A binder for this site had to satisfy several kinds of chemistry at once: charged side chains on helices, greasy patches on a loop and a strand, and exposed backbone groups that need hydrogen-bond partners when water is displaced. The target was a bacterial YCII-related domain-containing protein, and the binder was a nanobody. Every structure and change in binding described here was computed, not measured.

Target sequence: MYVAIFFQDLPGTAARRQAVVSEHRKYMEARSSQVLAAGATFTDDGKAVKGGSYVISVASMEEARAFVDNDPFTKAGLRAFVTIQPWIKAVFDGQFNIPTDDSPLYASSVA

Starting nanobody: QVQLQESGGGLVQAGGSLRLSCAASGNSFSEYQMGWYRQAPGKEREFVAAILADGDTYYADSVKGRFTISRDNAKNTVYLQMNSLKPEDTAVYYCASRSGTYWGQGTQVTVSS

Modelled complex:
Amino acid sequence: MYVAIFFQDLPGTAARRQAVVSEHRKYMEARSSQVLAAGATFTDDGKAVKGGSYVISVASMEEARAFVDNDPFTKAGLRAFVTIQPWIKAVFDGQFNIPTDDSPLYASSVA
Amino acid sequence: QVQLQESGGGLVQAGGSLRLSCAASGNSFSEYQMGWYRQAPGKEREFVAAILADGDTYYADSVKGRFTISRDNAKNTVYLQMNSLKPEDTAVYYCASRSGTYWGQGTQVTVSS
């Protein structure tokens, strides 16, 4: 399954982030085969990090939480908010992967 | 598995003070980032204060200088001392662990003018 993850960082944590960025990059590199996308998010002027976002492939929501918890940025305490939600790969790398009609993107199981 | 229970909310006049407490269950409390968040009616939940495992503290600009976060690792408890309270501080206050991975049920703070 795919999971989208969004972070907002605590204000004033740039120095703390810099101290662990090498460990974070190694963590992400070692797991890059399960990462569809990952990046830092910035202020509108591009001069300061505000947080980040990931889209990852995992077997469960528990594994998605573990991926977040083991991230050196999380362990360093940078995150003010973490949002973890199931995600459907509708368009990725210029490829359209869903129906063009109004069909539901999820299995609606009403027994 | 972490359970969080807030206490210390209530009604207070503007300019007054309250101290919120959050009791955490489970091992390794000293290893966690702990934080306070708040949500006023019709608004999104917002960050208030955080204390990291090494004792560093961070505050939203709206509360800096008025609120103080602290922790007692022997009691597995985090505190929010709120001074010089304003009507705009009226909200449900939530304790959170690990950057909002675990949440308490919230405690109401009402500041009357």

Residues are numbered sequentially along each chain, without an antibody numbering scheme. In the starting model, the nanobody's CDR2 residues Asp54 and Asp56 formed salt bridges with the target's Arg16. Binder residues Phe47, Ala50 and Tyr58 gathered around the target's Leu10, while Gln33, Tyr37 and Ser99 hydrogen-bonded to target backbone between Gly77 and Val82. This design served as the first lead.

Following L52Y in CDR2, the complex was predicted to be far less stable. Leu52 had rested against the target's Arg16 and Gly77, and with tyrosine there the nanobody could not be placed reliably. The longer, rigid ring probably did not fit between the helix and loop bearing those residues.

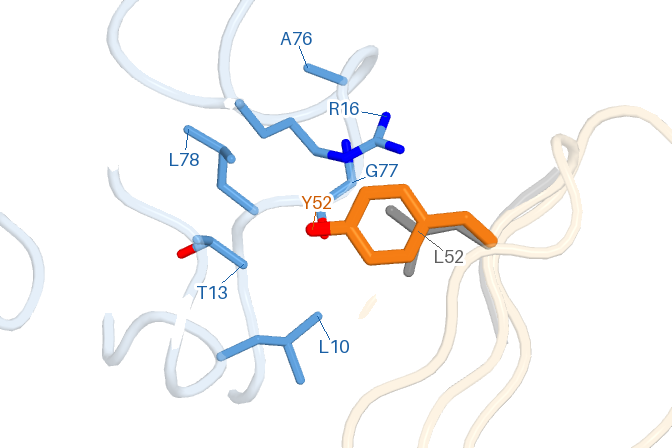
L52Y laid onto the earlier design's pose near target Arg16 and Gly77, with the old side chain gray, the new one orange and target residues blue. These views use one predicted model apiece and draw its polar contacts as dashes; a bond that most other predictions lack is treated as absent in the text.

Once Y59I and S99A were in the sequence, predicted affinity was much higher. Position 59 in CDR2 merely lost a glancing contact with the target's Pro11. In CDR3, Ala99 gave up serine's hydrogen bond to the target's Arg79 backbone, but kept the main-chain bond to Val82 and lay against Arg79, Ala80 and Phe81. The binder's Gln1 and Tyr32 also gained hydrogen bonds to the target's Glu62 and Asp69 backbone, respectively, while Phe47 left Pro11. A methyl group may suit this strand better than a hydroxyl, although the pairing obscured each substitution's share. Both were carried forward in the new lead.

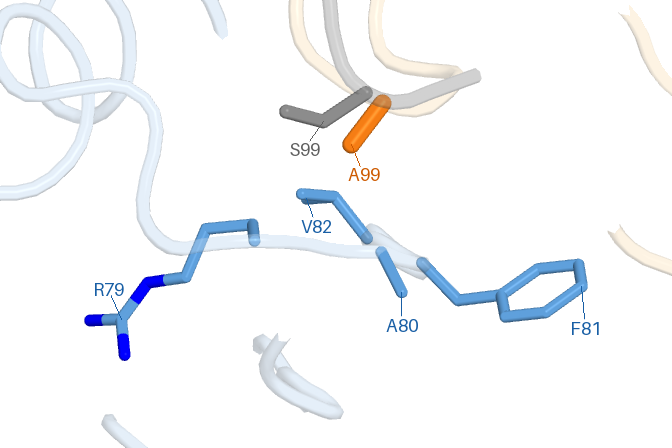
S99A beside target Arg79, Ala80, Phe81 and Val82.

When D56Y was introduced, the model showed essentially steady binding. Asp56 had leaned on the target's Arg16 and paired with its charge, whereas tyrosine only brushed it. That salt bridge appeared dispensable, perhaps because the binder's Asp54 could supply a countercharge. The current lead was retained.

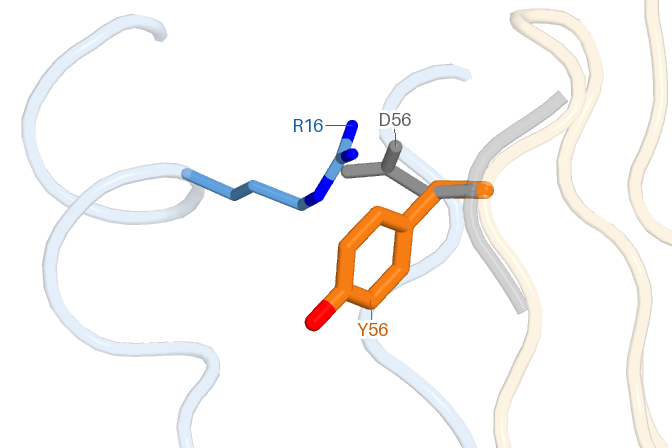
D56Y beside target Arg16.

After A99V, the computed complex was much less stable. Alanine had sat close against the target's Arg79 to Phe81, and valine left no dependable binding mode. Its branched side chain likely held the two backbones too far apart for the hydrogen bond to the target's Val82.

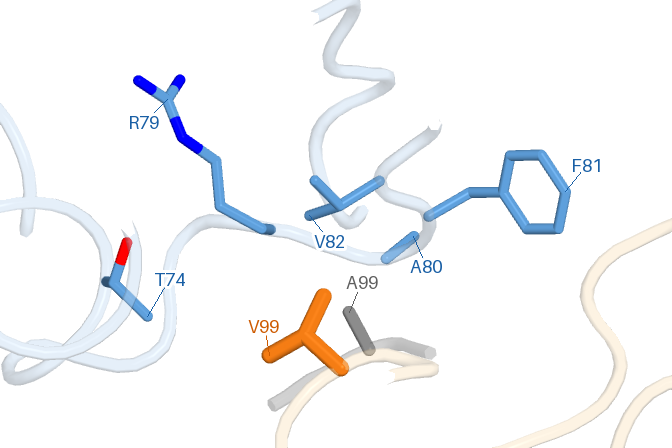
A99V with target Thr74 and Arg79 to Val82.

With E31D and D56N in place, expected affinity fell sharply. Shortening Glu31 in CDR1 removed a faint contact with the target's Lys75, and neutral Asn56 only grazed Arg16. The binder's Gln1 and Tyr32 also lost their bonds to Glu62 and Asp69. Since tyrosine had been tolerated at 56, the missing salt bridge alone was an unconvincing explanation, and neither substitution could be singled out.

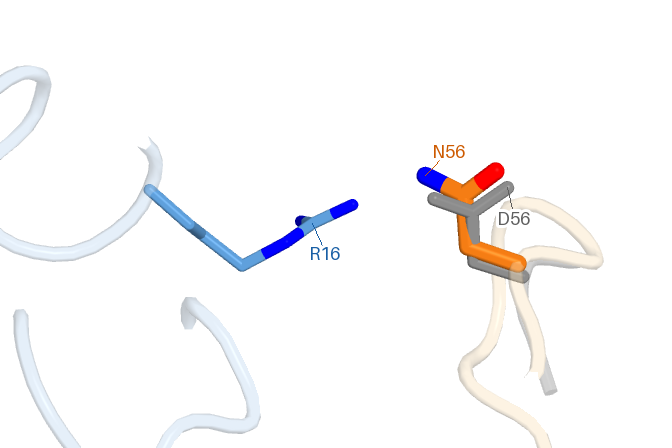
D56N beside target Arg16.

Introducing Y58V in CDR2 gave looser predicted binding. Tyrosine had spanned the target's Leu10 and Thr13, while valine touched Leu10 and Pro11 and no longer reached Thr13. The broad aromatic face presumably covered this loop better than a short aliphatic group could.

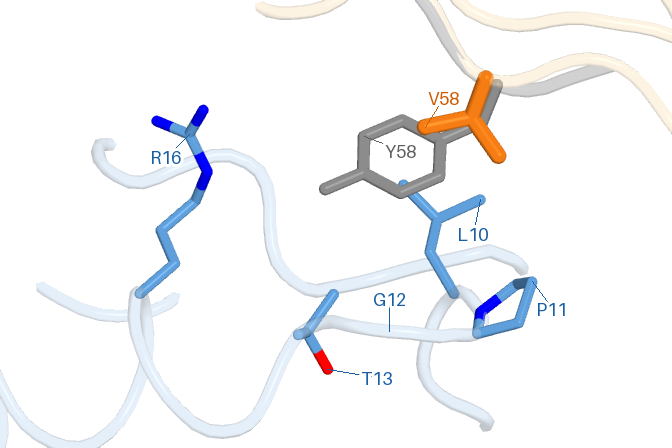
Y58V with target Leu10 to Thr13 and Arg16.

Following A99L, the complex was again predicted to be far less stable. Alanine's snug fit against the target's Arg79, Ala80 and Phe81 gave way to an uncertain placement of the whole nanobody. Leucine branches farther from the backbone than valine, so the problem seemed to be volume wherever the branch lay.

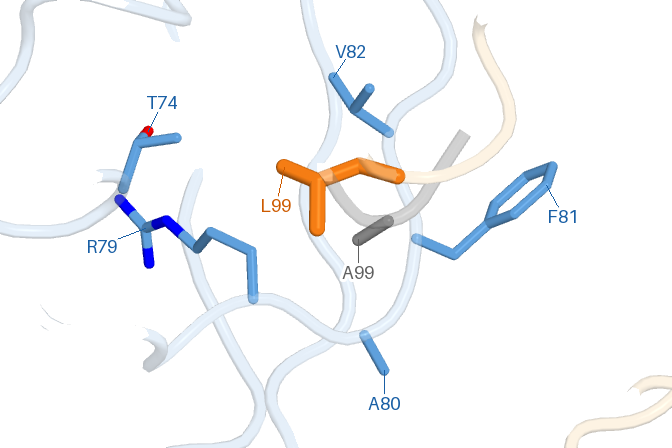
A99L with target Thr74 and Arg79 to Val82.

Once D54Y and T101W were both present, computed affinity was much lower. The first removed a salt bridge to the target's Arg16, and the second put a bulky indole where CDR3's Thr101 had touched Arg65. No credible complex emerged, and either the lost charge or the added bulk could have been responsible.

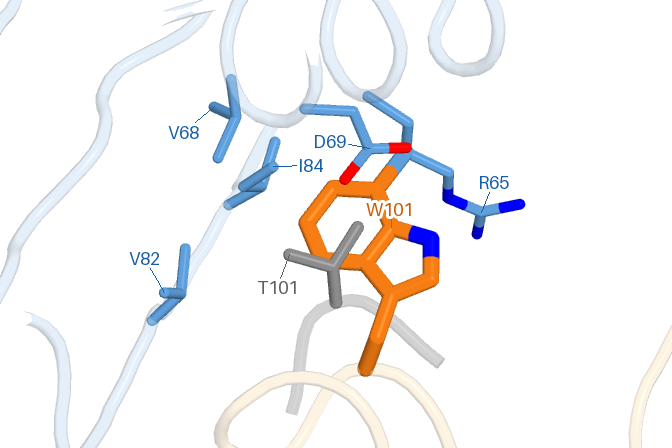
T101W with target Arg65, Val68, Asp69, Val82 and Ile84.

When D56E and A99S were introduced, predicted binding loosened greatly. Glu56 kept the salt bridge to the target's Arg16 but lost aspartate's close packing. Ser99 regained its hydrogen bond to the Arg79 backbone at the expense of contact with Ala80 and Phe81. The binder's Tyr58 picked up Pro11, but Gln1 and Tyr32 let go of Glu62 and Asp69. This reversed much of the contact pattern that had arrived with alanine, hinting that serine was the poorer fit, though Glu56 may have contributed.

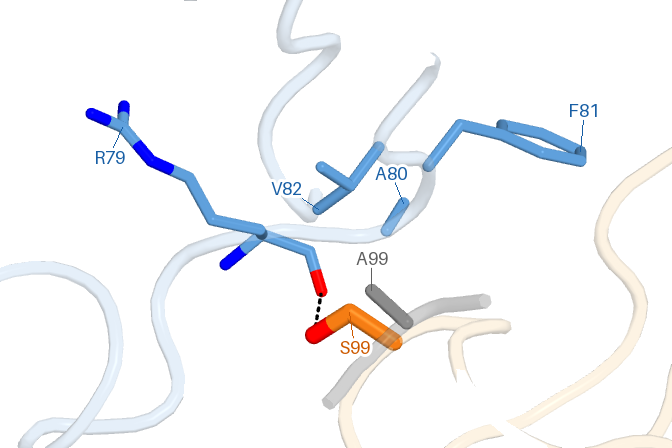
A99S beside target Arg79 to Val82.

After Y102W in CDR3, the modelled complex was much less stable. Tyr102 had lain against the target's Arg65 and Asp69 and hydrogen-bonded to the latter, whereas tryptophan kept only Arg65. The binder's Gln1 and Tyr32 bonds disappeared too, and new contacts from Phe47 to Pro11 and Tyr58 to Arg16 did not compensate. A phenolic hydroxyl can donate to a carboxylate from the tip of its ring, a geometry the indole probably could not reproduce.

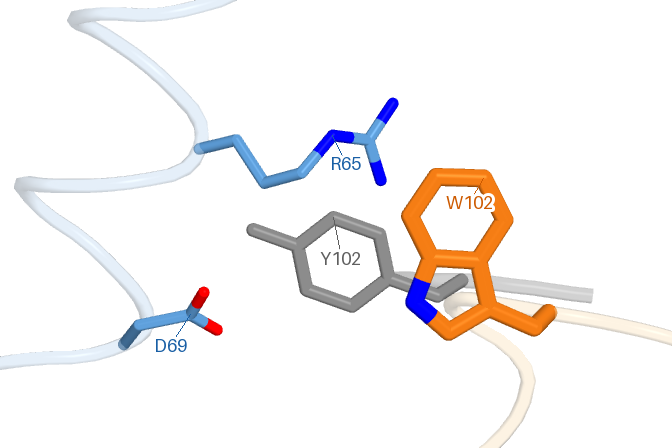
Y102W beside target Arg65 and Asp69.

With D54M in the sequence, predicted affinity dropped steeply. Methionine could not replace the salt bridge to the target's Arg16, and the model no longer settled on a binding mode. Because this substitution stood alone and used a flexible side chain, it suggested that the carboxylate at 54 mattered in a way that the one at 56 did not.

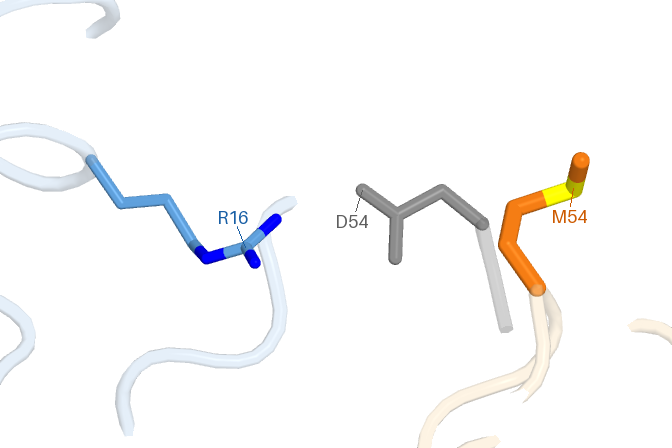
D54M beside target Arg16.

Introducing A50L in CDR2 gave far looser computed binding. Alanine had touched the target's Leu10, but leucine met Gly77 instead. The binder's Tyr58 came against Arg16, Tyr32 lost its hold on Asp69 and Thr74, and Gln1 lost Glu62. Such distant changes suggested that the larger side chain had nudged the whole nanobody out of position.

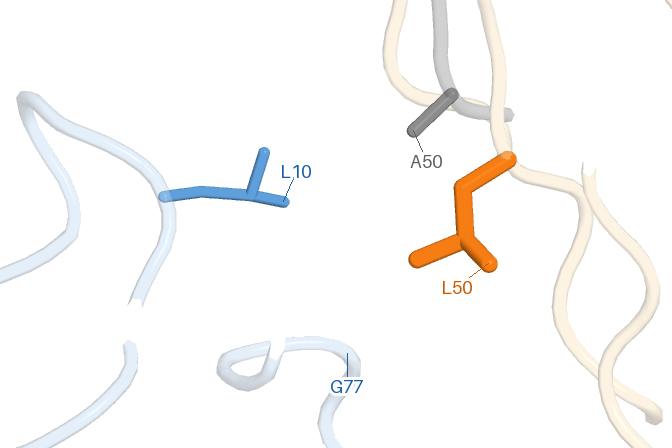
A50L with target Leu10 and Gly77.

Following A99V together with Y102H, the complex was predicted to be much less stable. The lead's contacts with the target's Arg79 to Val82 and with Arg65 and Asp69 were replaced by no trustworthy arrangement. Valine had done as much by itself, so this mutant said little about histidine.

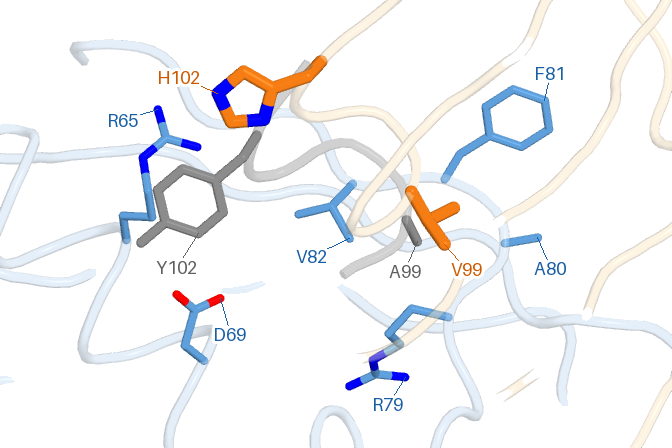
A99V and Y102H with target Arg65, Asp69 and Arg79 to Val82.

Once D54W and T101H were in place, expected affinity was far lower, and the docking became unreliable. The binder's Asp54 had paired with the target's Arg16, and Thr101 had touched Arg65. The result matched the other replacements of Asp54 and left the effect of His101 unresolved.

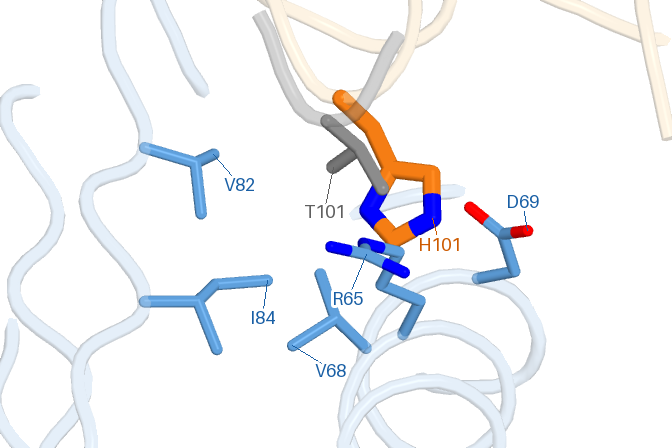
T101H with target Arg65, Val68, Asp69, Val82 and Ile84.

When Y58M and Y102R were introduced, the prediction was much looser binding, with no well-defined complex. This mutant removed both the ring covering the target's Leu10 and Thr13 and the ring bonded to Asp69. Arginine might have paired with Asp69, but it also brought positive charge near the target's Arg65. The two effects could not be separated.

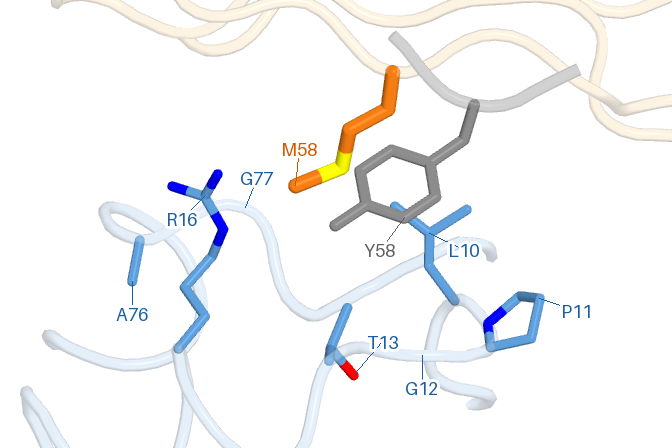
Y58M with target Leu10 to Thr13, Arg16, Ala76 and Gly77.

After A99G, the computed complex was more stable, and this mutant became the current lead. Glycine surrendered alanine's contacts with the target's Arg79, Ala80 and Phe81, keeping just the main-chain hydrogen bond to Val82, and the binder's Leu52 slipped off Gly77. A gain with less contact suggested that close, unstrained backbone pairing counted for more here than side-chain burial. That reading also fitted the results with serine, valine and leucine.

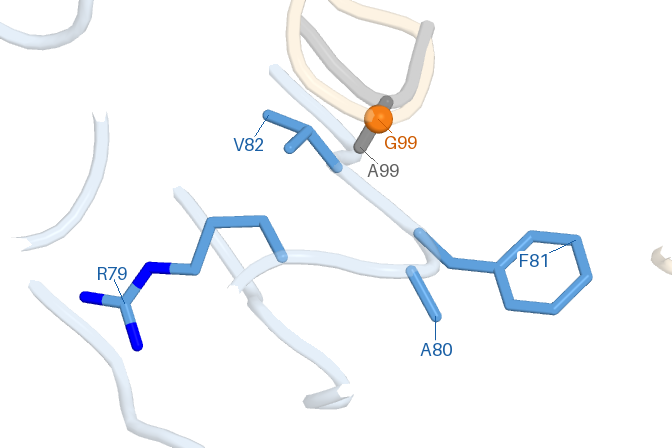
A99G beside target Arg79 to Val82.

With D56E and Y102S in the sequence, predicted affinity was lower. Glu56 again preserved the salt bridge to the target's Arg16 without the packing, while Ser102 reached neither Arg65 nor Asp69. The binder's Thr101 left Arg65 to hydrogen-bond with Asp69, and Gln33 settled against Gly77, but Tyr32 lost its Asp69 backbone bond and its contact with Thr74. Removing the ring at 102 was a plausible cause, although it was not tested alone.

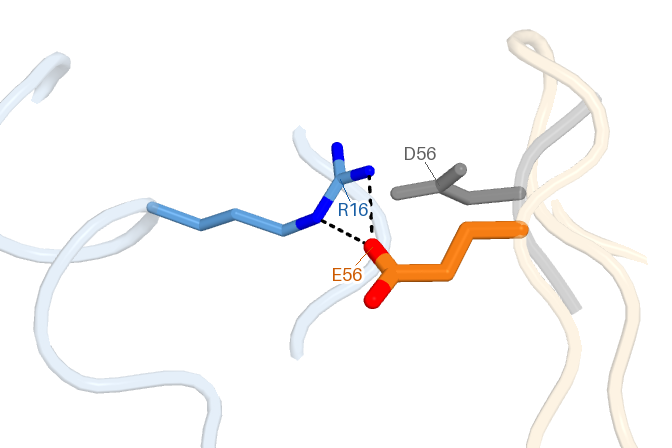
D56E beside target Arg16.

Introducing M34Q in CDR1 gave tighter predicted binding, and the substitution was kept in the current lead. Neither methionine nor glutamine made a lasting contact with the target, though the binder's Leu52 regained Gly77. This position usually faces into the nanobody's core, so it may have adjusted the neighbouring loops, but the contacts did not really explain the gain.

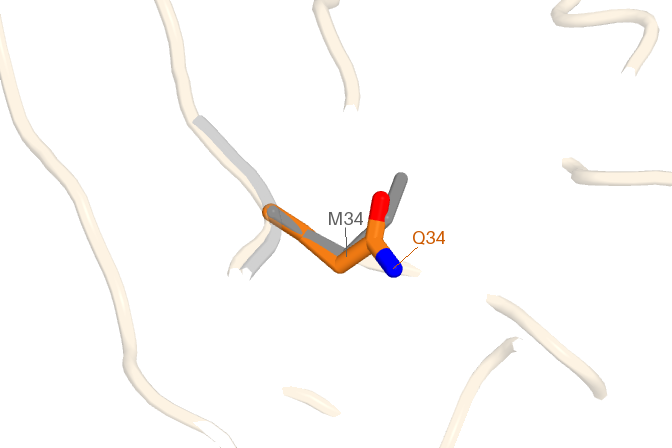
M34Q, with no target residue close enough to be drawn.

Following G100L in CDR3, the complex was predicted to be less stable. Gly100 had only skimmed the target's Val82, whereas leucine lay against Phe81. The new hydrophobic contact looked reasonable, but it may have cost the loop the flexibility or room needed for backbone pairing at the adjacent Gly99.

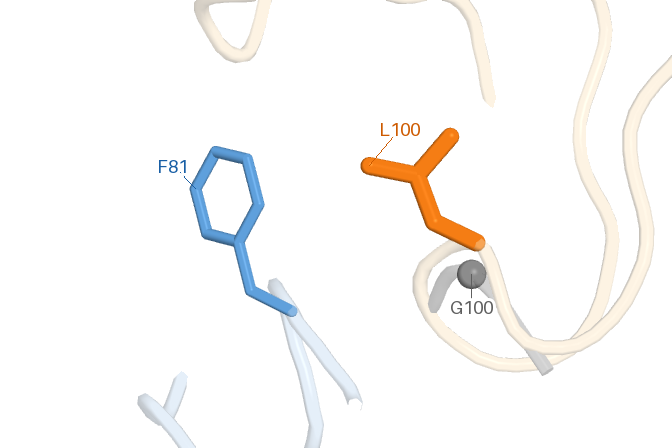
G100L beside target Phe81.

The best design overall was therefore the M34Q mutant, which differed from the start by M34Q, Y59I and S99G. It was predicted to bind far better than the starting nanobody, with a confidently modelled interface.

Final nanobody: QVQLQESGGGLVQAGGSLRLSCAASGNSFSEYQQGWYRQAPGKEREFVAAILADGDTYIADSVKGRFTISRDNAKNTVYLQMNSLKPEDTAVYYCASRGGTYWGQGTQVTVSS

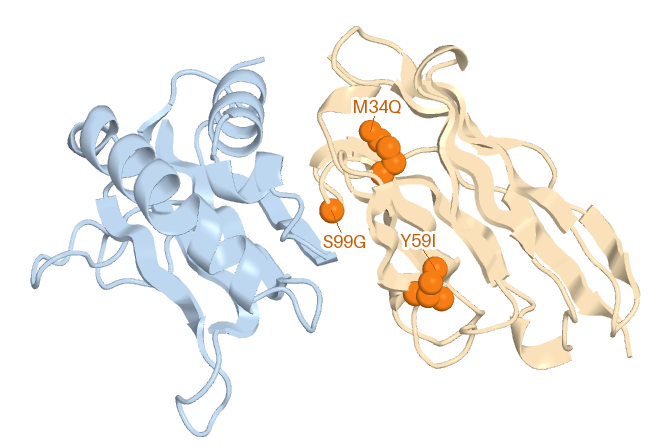
The final complex, with the target pale blue, the binder pale orange and side chains that differ from the start as orange spheres.

Taken together, the predictions favored a binder that brought its backbone close to the target's strand. Position 99 did best as glycine, bonded to the target's Val82, and position 100 preferred glycine to leucine. The binder's Gln33 and Tyr37, never varied, satisfied the target backbone at Gly77, Arg79 and Ala80. Around the target's Arg16 and Leu10, the models favored a carboxylate at 54, leucine at 52, a small residue at 50 and tyrosine at 58, with Phe47 bridging Leu10 and Phe81. Position 56 could give up its charge for tyrosine. On the helix bearing the target's Arg65 and Asp69, they favored tyrosine at 102, supported in the final model by the binder's Tyr32, Thr101 and an Arg98 salt bridge to Asp69. Gln34 and Ile59 stayed off the interface, and only Gln34 had a predicted benefit of its own established. The things to avoid were added bulk at 50, 52, 99 or 100, loss of the charge at 54, and replacement of the tyrosines at 58 and 102.